The starting design is an 84-residue minibinder that lays its second and third helices against a bacterial pyridoxamine 5'-phosphate oxidase N-terminal domain-containing protein.

Target sequence: MLHKMKAFLKEKDMCVLATCLGGKPHCSLMAYVTDDAGEVVYMTTLKDTQKYMNLKENPQVSLLIDNRERMDISRDRTCALTVSGSYFPPMDPQEKKSILSKISQKHSHLAQLVNDPRAEVLCIRIESFLLLEGALDAHFERVS

Starting binder sequence: SQLEELKEELEERLEELKKLNPSDPENRVIHEGAIERIEELIKEAKNADPGDDPKYIEKLAKMIQAADMALWQIRAEMALDDNQ

Computed backbone of the complex, before any changes:
């Protein structure tokens, strides 16, 4: 099951990022990439955004990925993946540059964003997956 | 032709992007970058040799997807700004 959840995550390109500070939730639509193992999710945003400010104080996040855009499948075959995880910054400037390059290679519309001097990298360590398949099938896997 | 059809689809997305005027700093950077990348690819595709059609069909299809993602991200954030 875990391999299937990681495969679904690696095949998709956009998620909803949920952050929370002081009991106030915030959702953003984010382009992402992963590491090769499917254990870390990478995103980029500008440092003066609500999502970045929330993460600095509360690193706990939730990600939602689904395939509702697939018009060739029935509603009962749609999947939704919830990822629970924690934000951490990249280790050094070289890792930051490598991650930003990976983001721009997959998401060409973000080419100027990744080069902006205000750009920050969001690294998210995956802690658990919840996969919903149709209305009735739910699968939970803890990574760590 | 398939190539011409994809060029027209991408030009449509470019026109939709050009109608937007996001005020949020992150959305302005995404908006400007998307327009620049789309304009570059359209220019390249106009100058392509006929033997390169399969390569440009793939590039155009991927850029249409990227343009749709940019439109979605920018419009969602603009709707929130309008209600602030």
């Amino acid at each position: 099951m875990l391999h299937k959840m990681k495969a679904f995550l690696k095949e998709k390109d956009m998620c909803v990022l949920a952050t929370c500070l002081g009991g106030k939730p915030h959702c953003s639509l984010m382009a992402y990439v992963t590491d090769d193992a499917g254990e870390v999710v990478y995103m980029t945003t500008l440092k003066d955004t609500q999502k970045y400010m929330n993460l600095k104080e509360n690193p706990q996040v939730s990600l939602l990925i689904d395939n509702r855009e697939r018009m060739d499948i029935s509603r009962d075959r749609t999947c939704a993946l919830t990822v629970s995880g924690s934000y951490f910054p990249p280790m050094d400037p070289q890792e930051k540059k490598s991650i930003l390059s990976k983001i721009s290679q997959k998401h060409s519309h973000l080419a100027q964003l990744v080069n902006d001097p205000r750009a920050e990298v969001l690294c998210i360590r995956i802690e658990s997956f919840l996969l919903l398949e149709g209305a009735l099938d739910a699968h939970f896997e803890r990574v760590s | 032709s398939q190539l011409e059809e994809l060029k027209e689809e991408l030009e449509e997305r470019l026109e939709e992007l050009k109608k937007l005027n996001p005020s949020d700093p992150e959305n302005r950077v995404i908006h400007e970058g998307a327009i620049e990348r789309i304009e570059e690819l359209i220019k390249e595709a106009k100058n392509a040799d006929p033997g390169d059609d399969p390569k440009y069909i793939e590039k155009l299809a991927k850029m249409i997807q990227a343009a749709d993602m940019a439109l979605w991200q920018i419009r969602a954030e603009m709707a929130l700004d309008d209600n602030q």

Binder helix 2 runs from the target's T45, L46 and K51 across to Q112 and L113. Helix 3 lies over the target's D13, M14, L29 and loop residue H109. Nothing here is measured in a lab: structures and outcomes alike are computed. Each round changes the binder and compares it with the incumbent, the best design so far.

## Round 1: P25R

Binder P25, in helix 2, only grazes the target's L46 and R118. What does P25R do?

Predicted binding is about the same, and the starting design stays. The arginine forms a salt bridge with target D48 but also lies against the positive R118, so attraction and repulsion may cancel.

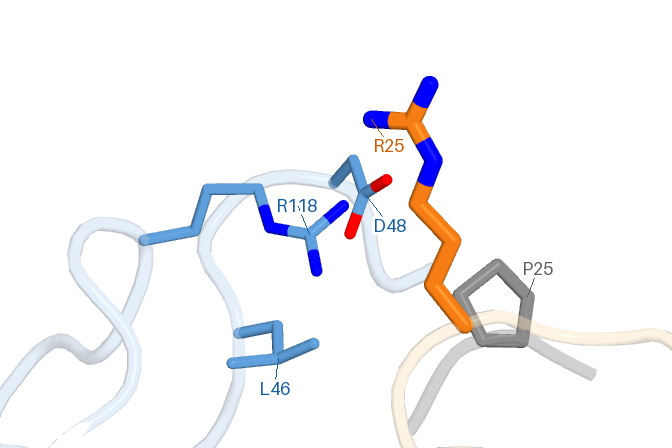
P25R near target L46, D48 and R118, with the old side chain gray, the new one orange and target residues blue. Throughout, dashed lines are the polar contacts of just the one model drawn; the text counts only contacts that most of the models share.

## Round 2: E36Q and Q73M

Binder E36 hydrogen-bonds to target Q112. Binder Q73 rests on target M14 and L29 and hydrogen-bonds to H109 and the L29 backbone. How do E36Q and Q73M fare together?

The calculation has no real preference, so neither is kept. Q36 hardly reaches Q112, and M73 keeps the packing without the hydrogen bonds. A new bond from binder R37 to the target's S108 backbone may offset those losses.

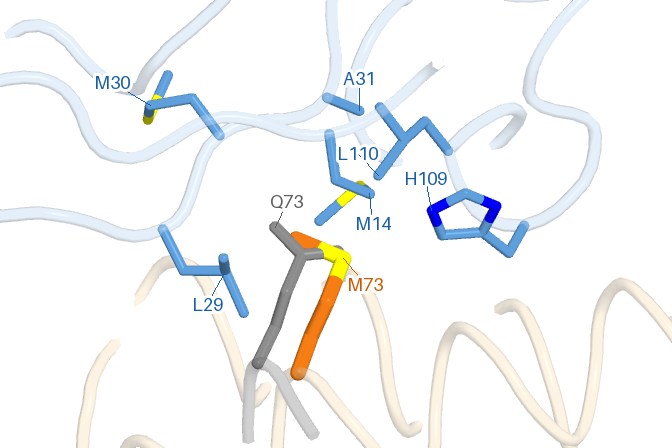
Q73M among target M14, L29 and H109.

## Round 3: V29D

Binder V29 sits against the target's Q112 and L113. What follows from V29D?

The modelled interaction gets much weaker, and the change is dropped. The variant cannot be placed reliably on the target. Putting a charge against a leucine probably costs both the hydrophobic contact and the water that aspartate prefers around it.

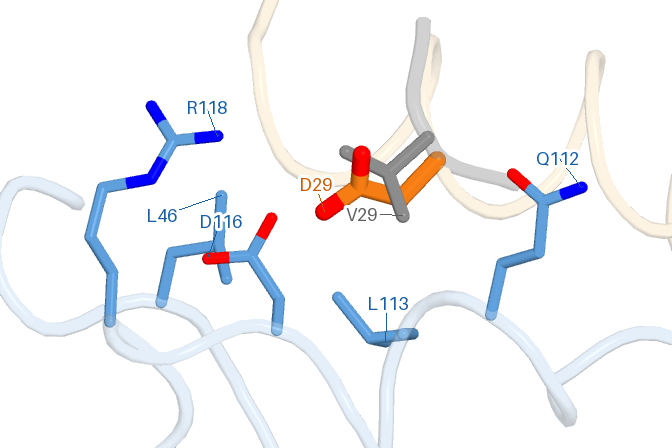
V29D near target Q112 and L113, with the variant laid onto the incumbent's pose.

## Round 4: E26W and W72Q

Binder E26 hydrogen-bonds to target T45 and the L46 backbone, forms a salt bridge with K51, and nestles against T45, L46, T49 and L113. Binder W72 leans on target L29. What happens with E26W and W72Q?

The pair is strongly disfavored by the calculation and discarded, with no dependable binding geometry. A bulky, neutral tryptophan cannot reproduce glutamate's polar network, which makes E26W the likelier cause, though this round cannot separate the two.

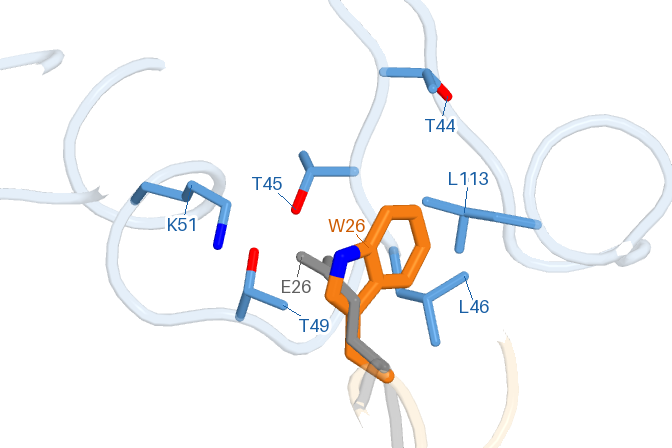
E26W near target T45, L46 and K51, superimposed on the incumbent's pose.

## Round 5: G33Q and W72Y

Binder G33 brushes the target's H109 and Q112, while W72 contacts target L29. Where do G33Q and W72Y lead?

Predicted binding is weaker, and the incumbent stands. The variant's position is too uncertain to read contacts from. Glutamine might crowd a spot where glycine lets the helix come close, but the tyrosine could also contribute.

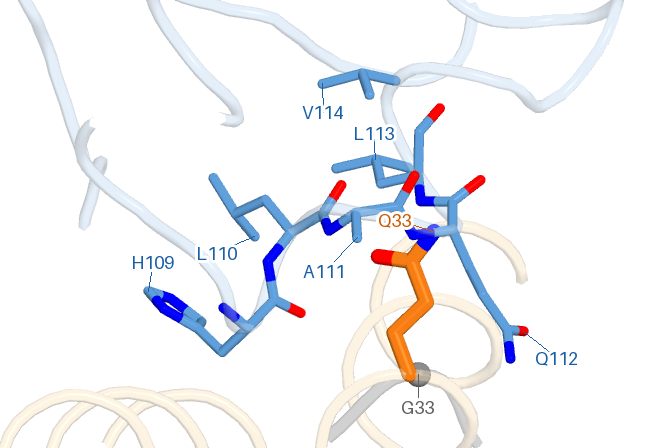
G33Q near target H109 and Q112, overlaid on the incumbent's pose.

## Round 6: Q65K and A76H

In helix 3, binder Q65 hydrogen-bonds to target D13, and A76 has no consistent partner. What do Q65K and A76H bring?

The modelled interaction gets stronger, and both changes enter the incumbent. K65 forms a salt bridge with D13, while H76 settles against target L29 as binder W72 loses that contact. The charge pairing, the histidine's longer reach, or both could explain the gain.

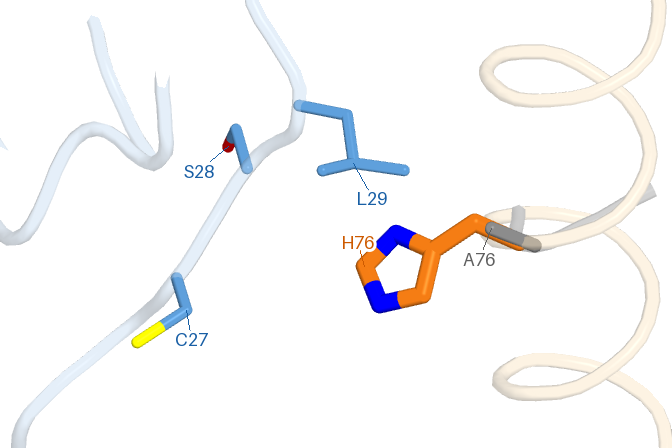
A76H beside target C27, S28 and L29.

## Round 7: A70S

Binder A70 lies against the target's H109. How does A70S compare?

Predicted binding hardly moves, so alanine stays. Serine makes only glancing contact with H109. Binder R37 now meets that histidine, while binder M69 and Q73 give up some packing. The hydroxyl appears to add nothing useful.

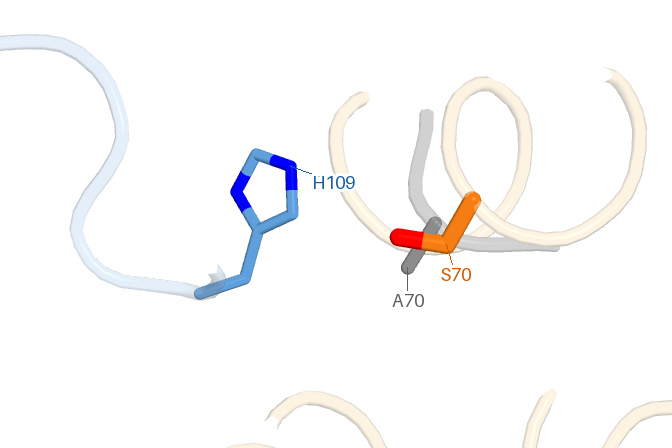
A70S next to target H109.

## Round 8: E26Q and E36P

Binder E26 engages the target's T45, L46, T49 and K51, and binder E36 hydrogen-bonds to Q112. What comes of E26Q with E36P?

Predicted binding is far weaker, with no trustworthy placement, and both are rejected. Glutamine removes the charge facing K51, and proline, lacking a backbone NH, may distort helix 2. Either could be responsible.

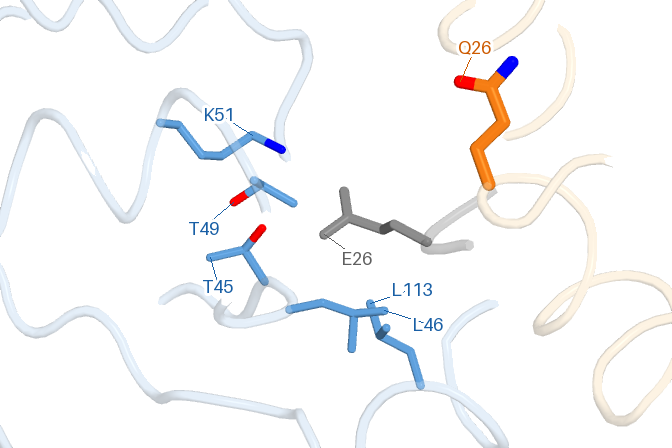
E26Q near target T45, L46 and K51, laid onto the incumbent's pose.

## Round 9: A66H

Binder A66 rests on target H109. What is the effect of A66H?

The calculation rates the two about equally, and the incumbent remains. H66 hydrogen-bonds to target S108 and the K106 backbone and presses against H107 and H109. However, binder A70 and Q73 lose their contacts with H109, so the larger residue seems to trade one set of interactions for another.

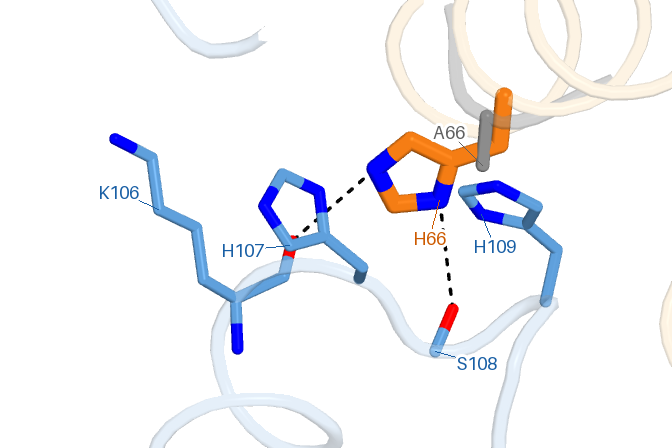
A66H beside target K106, H107, S108 and H109.

## Round 10: R37Q and A66D

Binder R37 skims the target's S108 and A111, and A66 still contacts H109. How do R37Q and A66D turn out?

This pair is favored by the calculation and carried forward. Q37 fits against target A111. D66 hydrogen-bonds to both the side chain and backbone of S108 while staying against H109, and binder K62 gains a bond to the target's K106 backbone. A short carboxylate plausibly suits this loop, although the credit cannot be divided between the changes.

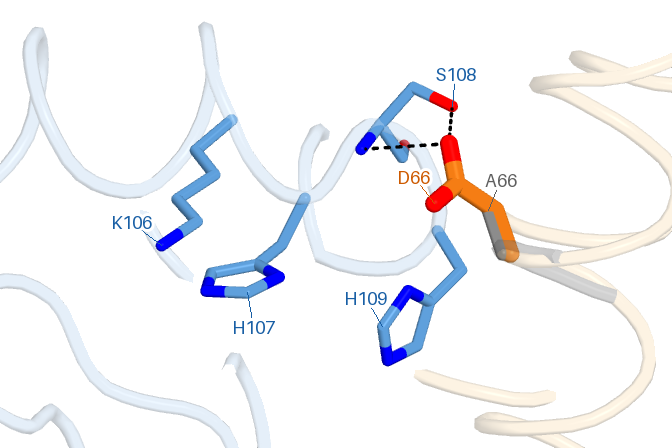
A66D beside target K106, H107, S108 and H109.

## Round 11: E26Q

Binder E26 has its hydrogen bonds to target T45 and the L46 backbone, its salt bridge to K51, and packing that includes L113. What does E26Q do alone?

The modelled interaction becomes much weaker, so glutamate is retained. Q26 preserves the hydrogen bonds but loses the salt bridge and the L113 contact. Because the side chains are so similar in shape, the negative charge is probably what matters. That also fits rounds 4 and 8, which both removed it.

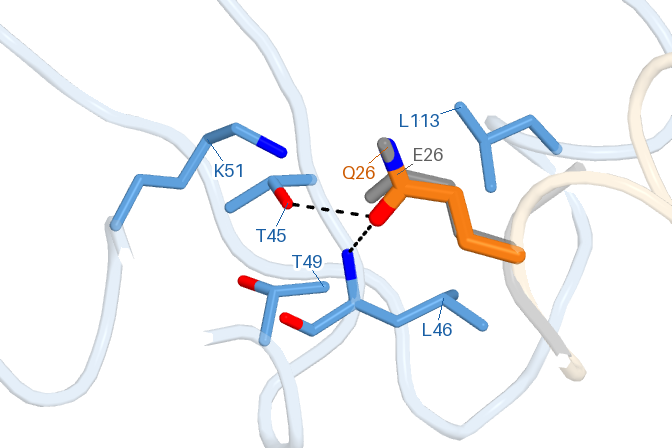
E26Q among target T45, L46, T49, K51 and L113.

## Round 12: V29I and Q73D

Binder V29 contacts target Q112 and L113. Binder Q73 lies on target M14 and L29, with hydrogen bonds to H109 and the L29 backbone. What is the result of V29I plus Q73D?

The calculation heavily disfavors the combination, and neither change survives. Binder I29 extends its contacts to target L46 and D116, but D73 scarcely reaches target L29 and loses the hydrogen bonds. Binder Q37, D66 and M69 also shed contacts. A short, charged residue on a hydrophobic patch is the likelier problem, since the long, neutral methionine was tolerated there in round 2.

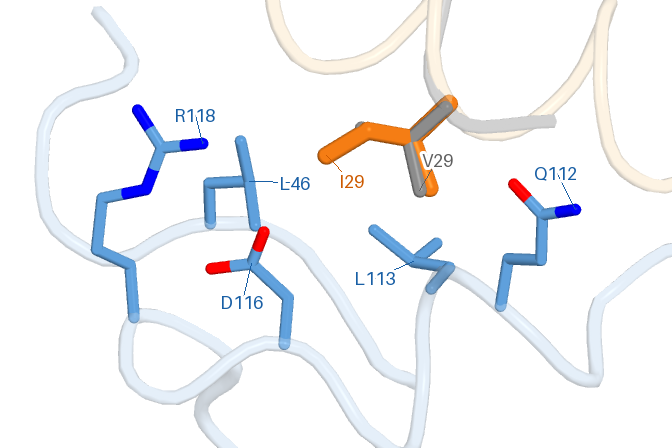
V29I among target L46, Q112, L113 and D116.

## Round 13: W72A

Binder W72 now makes only faint contact with target L29. What does W72A do to the design?

Predicted binding is stronger, and the variant becomes the incumbent. Alanine is just as marginal against target L29, so the contacts do not explain the gain.

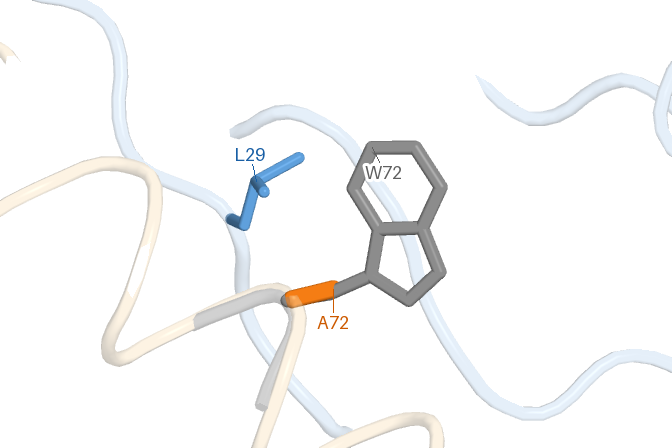
W72A near target L29.

## Round 14: E8P

Binder E8, in helix 1, makes no sustained contact with the target. How does E8P play out?

The modelled interaction is essentially unchanged, and the change is left behind. P8 also stays clear of the target. Proline usually strains a helix, so this result is no assurance that the binder would fold as well.

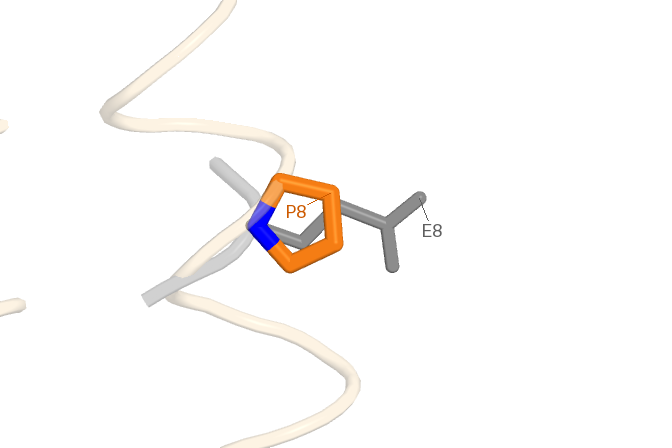
E8P, with no target residue close enough to be drawn.

## Round 15: V29L

Binder V29 still rests on the target's Q112 and L113. What happens with V29L?

The modelled interaction strengthens, and leucine joins the incumbent. It keeps both contacts and adds target L46 and D116. Elsewhere, binder Q37 gains contact with target S108 and binder E26 loses contact with T49. Leucine probably fills this partly hydrophobic space better and is well suited to a helix. Isoleucine reached the same residues in round 12, which casts further suspicion on Q73D without isolating it.

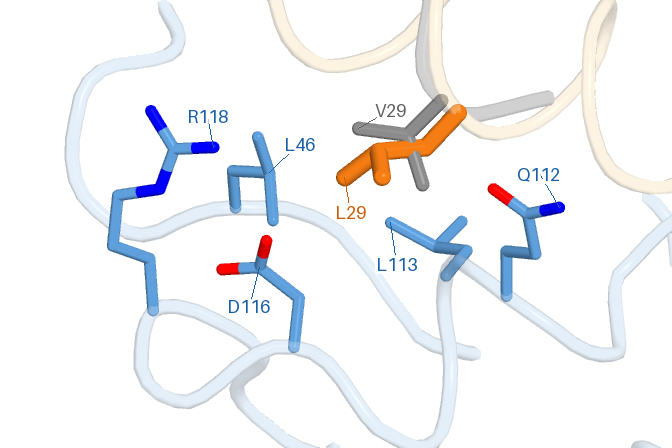
V29L among target L46, Q112, L113 and D116.

## Round 16: E32K and N83A

Binder E32 lightly touches target Q112, and N83, near the end of helix 3, has no regular partner. What do E32K and N83A do?

Predicted binding stays about level, and neither is adopted. K32 lies against Q112, while A83 remains out of contact. Both positions seem peripheral to the interface.

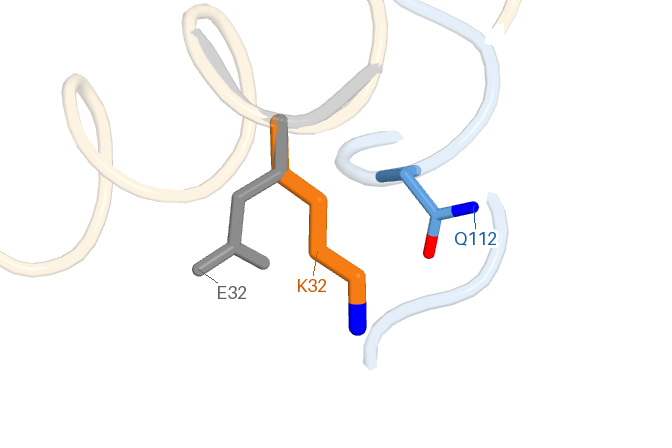
E32K next to target Q112.

## What this target wants

The best design overall comes from round 15 and carries V29L, R37Q, Q65K, A66D, W72A and A76H. Its interface is confidently modelled, and its predicted binding is far stronger than the starting design's.

Final binder sequence: SQLEELKEELEERLEELKKLNPSDPENRLIHEGAIEQIEELIKEAKNADPGDDPKYIEKLAKMIKDADMALAQIRHEMALDDNQ

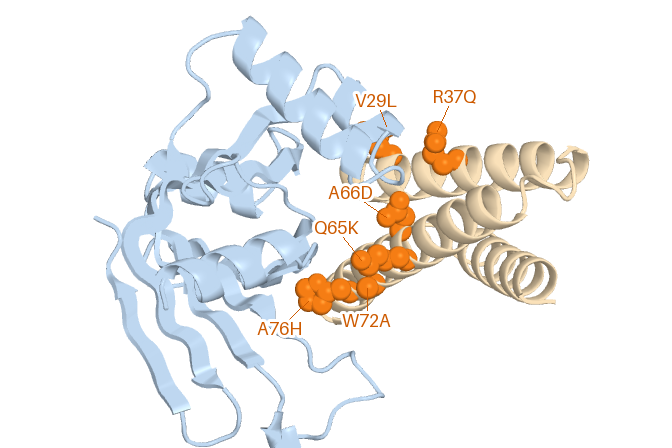
The whole final complex, with the target pale blue, the binder pale orange and side chains that differ from the start as orange spheres.

On binder helix 2, the predictions favor glutamate at 26, paired with target K51 and hydrogen-bonded to T45 and the L46 backbone. They also favor leucine at 29, against target L46, Q112, L113 and D116. Binder I30 adds hydrophobic contact with target L110 and L113, though it is never varied.

On helix 3, they favor lysine at 65 facing target D13 together with histidine at 76 on target L29. Aspartate at 66, bonded to target S108, is favored together with glutamine at 37 on helix 2. Position 72 does better with alanine than tryptophan in this setting. Binder M69 and Q73 cover the patch around target M14 and H109, where a long, uncharged side chain seems to suit position 73.

The calculations argue most clearly against neutralizing binder position 26 or putting aspartate at binder position 29. Aspartate at 73, glutamine at 33 and proline at 36 are also suspect, though each appears only alongside another change.